# Side-chain substitutions in a nanobody against a DUF4332 domain-containing protein

Target, a DUF4332 domain-containing protein from Candidatus Omnitrophica bacterium 4484_70.2: MIDPGLNFFIKELVHYLKVEKVKELIEKDLDLVEYVKSKYGVWMGIVMGFLAGKPHLLQQLKNITTSDLLKMIKETRPDIYKVLETDKGKKWIEKQDLSKFFQF

Starting nanobody, numbered sequentially along the chain: EVQLQESGGGLVQAGGSLRLSCAASGSISSEDIVGWYRQAPGKQREVVAVIFSRGRTEYVDSVKGRFTISRDNAKNTVYLQMNSLKPEDTAVYYCNVFFPEEPPRDEWGKGTLVTVSS

A model of the two together, with the target as the first chain:
């Protein structure tokens, strides 16, 4: 079970993703986390500020599965979810290491 | 470009209250993320409170129950109501707006000093 605060932060980021950009990342086999860090560094700083001193939440983030992420995307961005249901999209999302969001 | 100006800072005794305001020179939409940050002497700037695009507020644990962030979109203004102030709350308080549209960017205010005496 994902902490509601973590769920909220992930859904907020998913809210800002554009389907066209996700298609591009899949087509070019690019790293989602590196893209997010490069474009949403300020938002990442906001999240890290709230998670400072909460090591159990940071550990939970490191353990988030692609199944957890896909469920959140299905709930908030069905247009993106549809792209991720393709064979290429499924393979691409399985490569993503979400624990990298919080590594410097 | 949008410019931010904070006001409402000052000297207050512990247990007292202050209300900070942040006026924006342009439109801030409900999709934009607004927040308050603070920097105490010798420390790094830290997040205090944020309103996310879908209206959810988040607070750092040290201010929960004491501080309230709000916004008035008609006035392009963000507020921080600070109650039960402690000397640990002494800092320069900054307003920030994060604009998530490509390319994502933020704007900072110049800051307002809050001093809480014991």
């Amino acid at each position: 079970m994902i902490d509601p605060g973590l769920n909220f932060f992930i859904k907020e980021l998913v809210h800002y993703l554009k389907v066209e950009k996700v298609k591009e990342l899949i087509e070019k086999d690019l790293d989602l986390v590196e893209y997010v860090k490069s474009k949403y560094g300020v938002w990442m700083g906001i999240v890290m500020g709230f998670l400072a001193g909460k090591p159990h939440l940071l550990q939970q983030l490191k353990n988030i599965t692609t199944s957890d992420l896909l469920k959140m995307i299905k709930e908030t961005r069905p247009d993106i979810y549809k792209v991720l249901e393709t064979d290429k999209g499924k393979k691409w999302i399985e490569k993503q290491d979400l624990s990298k969001f919080f590594q410097f | 470009e949008v410019q931010l100006q904070e006001s409402g800072g000052g000297l207050v005794q512990a247990g007292g209250s202050l209300r900070l305001s942040c006026a924006a020179s342009g439109s801030i939409s409900s999709e934009d993320i607004v927040g308050w940050y603070r920097q105490a002497p010798g420390k790094q700037r830290e997040v205090v409170a944020v309103i996310f695009s879908r209206g959810r507020t988040e607070y750092v644990d040290s201010v929960k129950g004491r501080f309230t962030i709000s916004r008035d979109n008609a006035k392009n203004t963000v507020y921080l109501q600070m109650n039960s102030l402690k000397p640990e709350d002494t800092a320069v308080y900054y307003c920030n707006v994060f604009f998530p549209e490509e390319p994502p960017r933020d704007e900072w205010g110049k800051g307002t000093l809050v001093t809480v005496s014991s």

All structures and changes in binding described here are computed predictions, not measurements.

## 1. E58S and D106Q

The first candidate combines E58S in the nanobody's CDR2 with D106Q in CDR3, and is predicted to be damaging. In the parent (the best design so far), E58 lies against target F9 and F50, and D106 against target V42. Serine may be too short to cover the aromatic pair, but the candidate has no reliable pose, and the substitutions cannot be judged separately.

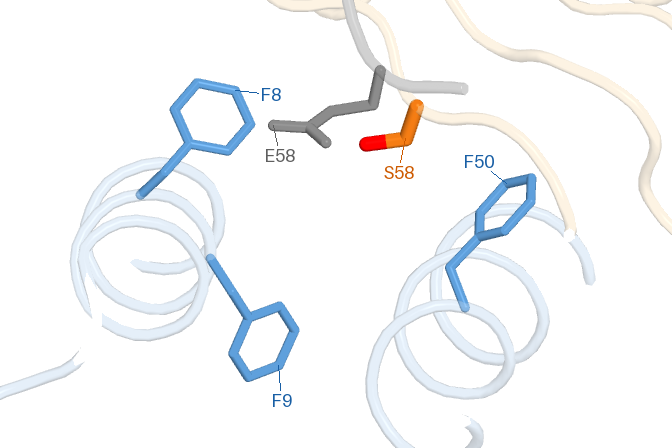
E58S near target F8, F9 and F50, with the old side chain gray, the new one orange and target residues blue. Here and below, any dashes link polar atoms that lie close in one sampled model; the text follows the consensus of the predictions, so the two can differ.

## 2. F52Y and F98R

With F52Y in CDR2 and F98R in CDR3, the modelled interaction gets weaker. The parent's F52 nestles among target F8, F9, E12, I46 and F50, while F98 meets target Y40, V42 and W43. Adding a hydroxyl or a charge could disturb these largely nonpolar sites, although the binding geometry is too uncertain to confirm this.

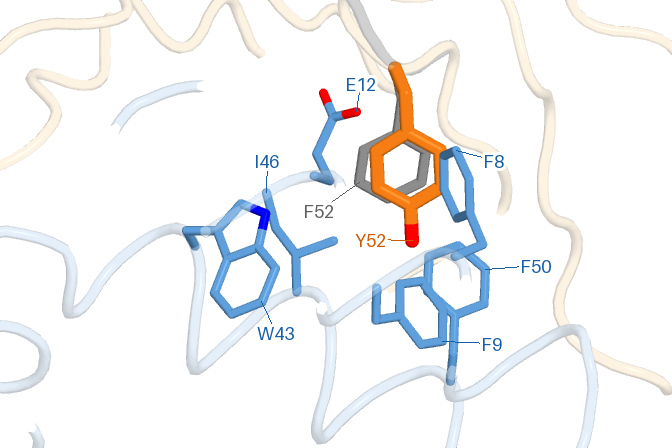
F52Y, laid onto the parent's pose, with target F8, F9, E12, W43, I46 and F50.

## 3. F98W

F98W, in CDR3, is predicted to be advantageous. Tryptophan keeps the phenylalanine's contacts with target Y40, V42 and W43 and also reaches Y16. Its larger ring system probably covers this aromatic patch more completely. The candidate becomes the parent.

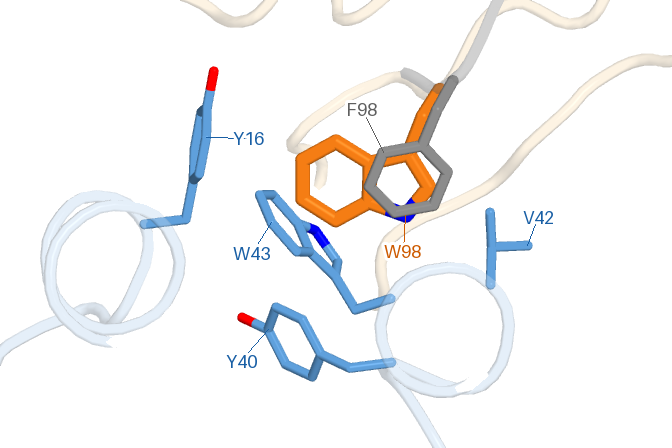
F98W with target Y16, Y40, V42 and W43.

## 4. I33F and R54K

Pairing I33F in CDR1 with R54K in CDR2 weakens the modelled interaction. The parent's I33 touches target Y16 and W43, and R54 forms a salt bridge with target E12 and a hydrogen bond to H15. Phenylalanine might crowd the site, and lysine offers fewer hydrogen-bonding options, but without a dependable pose both explanations remain conjecture.

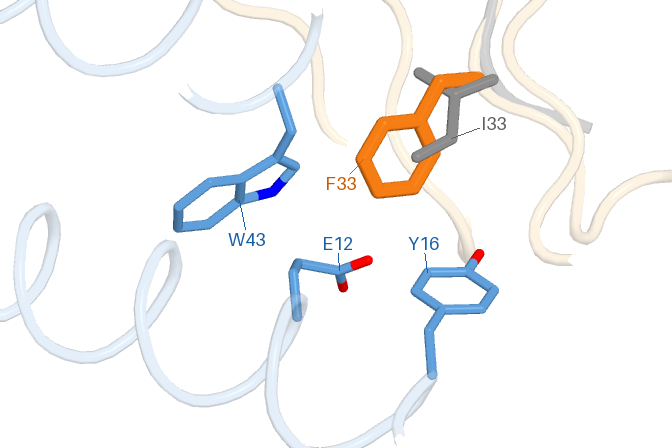
I33F with target E12, Y16 and W43.

## 5. R56Y and D106E

R56Y in CDR2 and D106E in CDR3 are together predicted to be damaging. The original residues rest against target F8 and V42, respectively. One substitution exchanges a flexible cation for a rigid ring, and the other lengthens an acid. The candidate cannot be placed reliably on the target, so the cause is unresolved.

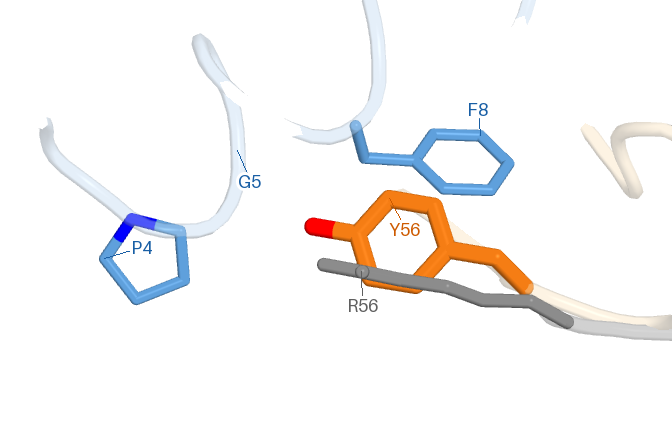
R56Y with target P4, G5 and F8.

## 6. P100L

The modelled interaction gets weaker with P100L in CDR3. Both proline and leucine contact target Y16, so the contacts do not explain the result. Proline's restraint on the loop backbone may be what matters.

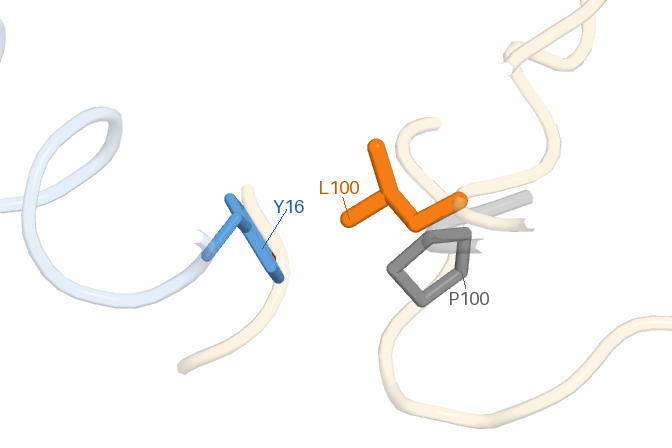
P100L beside target Y16.

## 7. E31L

In CDR1, E31L is predicted to be damaging. The backbone hydrogen bond to target Y16 survives, but leucine cannot reproduce the glutamate's hydrogen bond to target H15. This position appears to need a polar side chain.

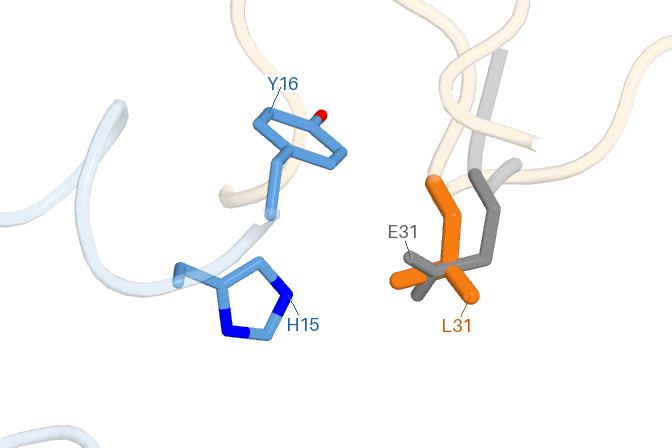
E31L with target H15 and Y16.

## 8. E58Y and W98H

Combining E58Y in CDR2 with W98H in CDR3 gives a weaker modelled interaction. The parent's E58 adjoins target F9 and F50, and W98 spans target Y16, Y40, V42 and W43. The smaller, more polar histidine would probably cover less of that patch, but the pose is uncertain and tyrosine may also contribute.

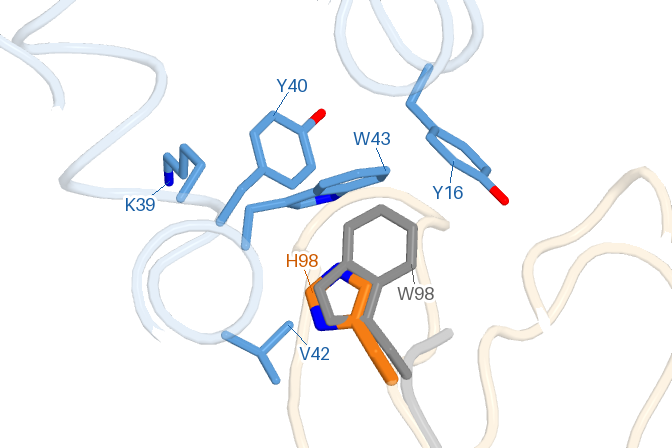
W98H with target Y16, K39, Y40, V42 and W43.

## 9. F52M

F52M in CDR2 is predicted to be tolerated, with essentially no change. Methionine retains contact with target F8, F9 and W43 but gives up E12, I46 and F50. Nanobody S53 also loses its backbone hydrogen bond to target E12, while framework V47 gains target I46, perhaps in compensation. A flexible hydrophobic chain seems adequate here, but the parent keeps F52.

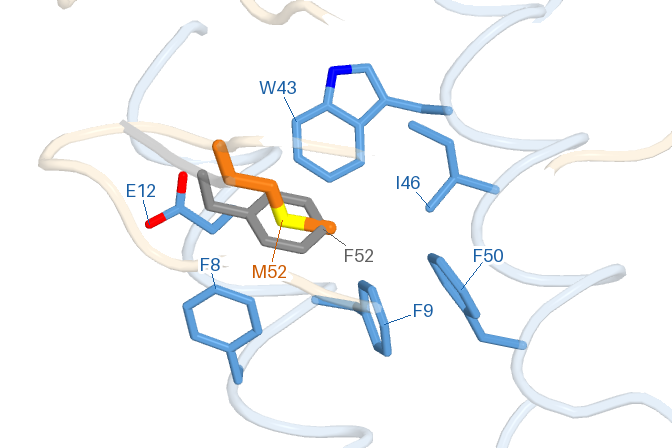
F52M among target F8, F9, E12, W43, I46 and F50.

## 10. I33V and E58K

With I33V in CDR1 and E58K in CDR2, the modelled interaction gets stronger. The smaller V33 keeps target Y16 but loses W43, while K58 adds target F8 to the existing F9 and F50 contacts. Lysine's long chain and positive charge may suit these rings, although neither substitution is isolated. Both are carried forward.

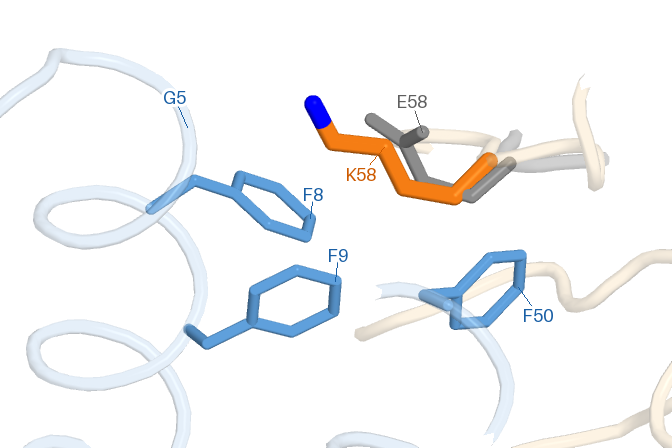
E58K with target G5, F8, F9 and F50.

## 11. Y59N

Y59N, in CDR2, is predicted to be advantageous. Both side chains only graze target F50, and nanobody F52 loses its contact with that residue, so the contacts do not account for the gain. N59 enters the parent.

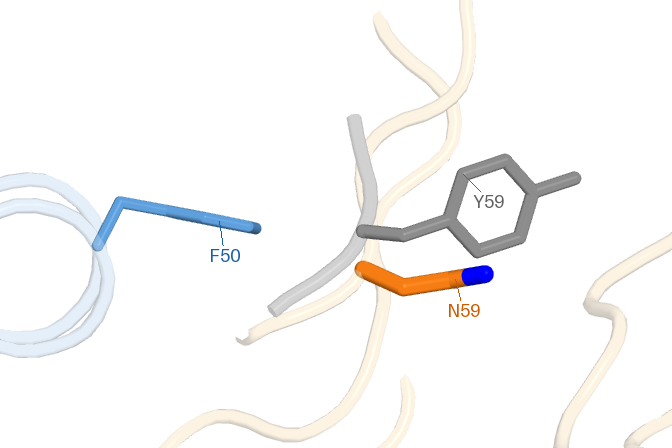
Y59N near target F50.

## 12. P104V

P104V in CDR3 is predicted to be damaging. Proline contacts target K39 and Y40, whereas valine keeps only K39. Nanobody E101 gains a salt bridge to target K18, but P100 loses its backbone hydrogen bond to K18, and E102 its salt bridge to target K21. In CDR2, F52 regains target F50 and V50 loses target I46. Removing proline appears to rearrange the loop at a net cost in this parent.

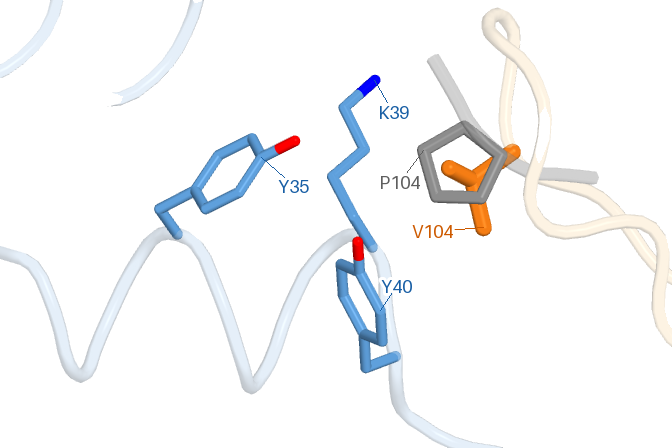
P104V with target Y35, K39 and Y40.

## 13. D106Q

On its own, D106Q in CDR3 weakens the modelled interaction. Glutamine sits against target V42, which aspartate only brushes in this parent, and nanobody F52 regains target F50. However, V50 loses target I46, and P100 its backbone hydrogen bond to target K18. These losses may outweigh the closer local fit.

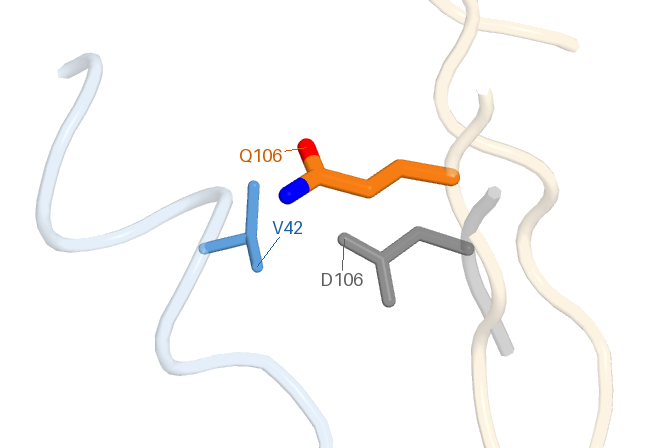
D106Q beside target V42.

## 14. R56T

The CDR2 substitution R56T is predicted to be damaging. Both residues touch target F8, so no lost contact explains the outcome. Arginine may cover the ring better, or its charge may favor the aromatic face.

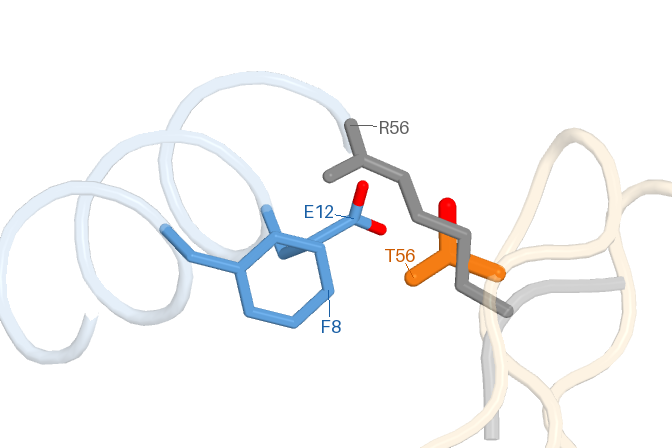
R56T with target F8 and E12.

## 15. W98K and P104Y

The modelled interaction gets much weaker with W98K and P104Y, both in CDR3. K98 touches target V42 and I46, abandoning Y16, Y40 and W43. Y104 makes no persistent contact, where proline met target K39 and Y40. Nanobody P100 gains target Y40 but loses its backbone bond to K18, while V33 and V60 lose target Y16 and F50, respectively. Stripping contacts from the aromatic patch plausibly explains the decline, though either substitution could contribute.

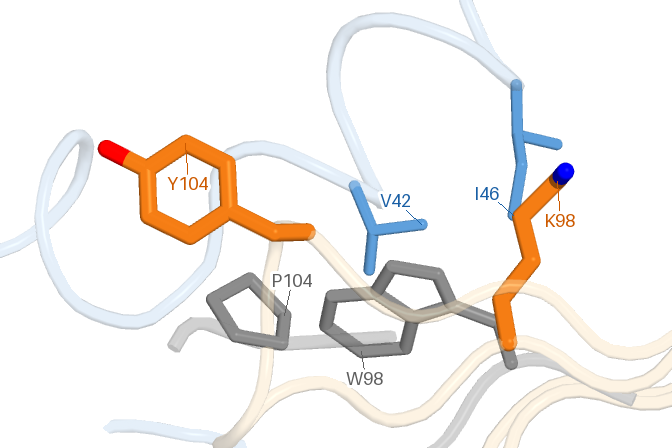
W98K and P104Y with target V42 and I46, the old binder laid onto the new pose.

## 16. P104V and D106Q

Together, the CDR3 substitutions P104V and D106Q are predicted to be strongly advantageous. As in the single substitutions, V104 keeps target K39 but loses Y40, Q106 settles against target V42, and E101 forms a salt bridge with target K18. The distinctive gain is that nanobody P103 now meets target K39 and Y40. Meanwhile, E31 loses its backbone bond to target Y16, V33 its contact with Y16, and V50 its contact with target I46.

Since each substitution alone is predicted to damage the same parent, the pair probably allows a loop arrangement that neither supports separately. Both are kept.

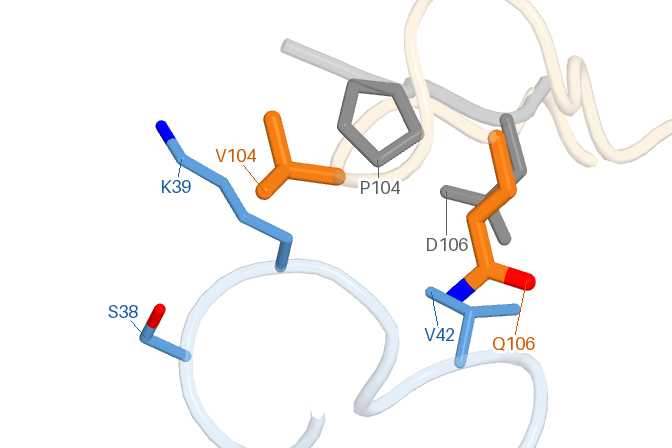
P104V and D106Q with target S38, K39 and V42, the old binder laid onto the new pose.

## What the target favors

The best design carries I33V, E58K, Y59N, F98W, P104V and D106Q. Its interface is modelled with confidence, and its predicted binding is much stronger than that of the starting nanobody.

Final sequence: EVQLQESGGGLVQAGGSLRLSCAASGSISSEDVVGWYRQAPGKQREVVAVIFSRGRTKNVDSVKGRFTISRDNAKNTVYLQMNSLKPEDTAVYYCNVWFPEEPVRQEWGKGTLVTVSS

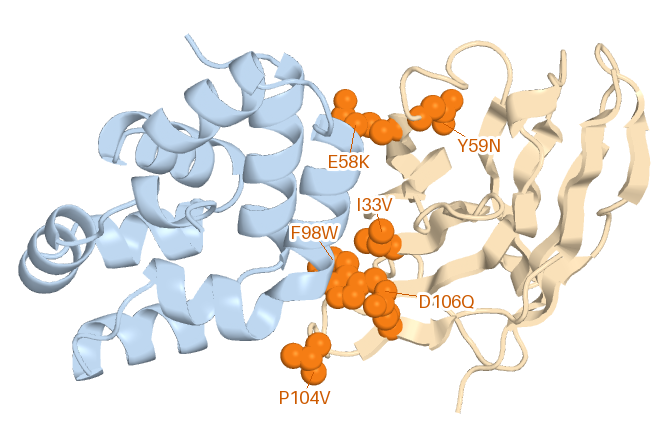
The final complex, with the target pale blue, the nanobody pale orange and side chains that differ from the start as orange spheres.

The predictions favor covering two aromatic patches on the target's helices. Target Y16, Y40, V42 and W43 suit a large aromatic at nanobody position 98, with tryptophan preferred to phenylalanine and proline alongside at 100. The patch around target F8, F9 and F50 accepts phenylalanine or methionine at nanobody position 52, flanked by long, positively charged R56 and K58 and by nonpolar V47, V50 and V60. Lysine at 58 is supported only in combination with V33.

Around these patches, the models favor a hydrogen-bonding side chain at nanobody position 31 for target H15, and retain acidic D61 and E101 opposite target K54 and K18. N59 is favored for reasons the contacts leave unexplained.

The predictions argue against leucine at nanobody positions 31 and 100 and threonine at 56. Charged or smaller polar residues at 98 are also suspect, though they appear only in paired substitutions. V104 and Q106 are favored as a pair, and introducing either without the other is best avoided.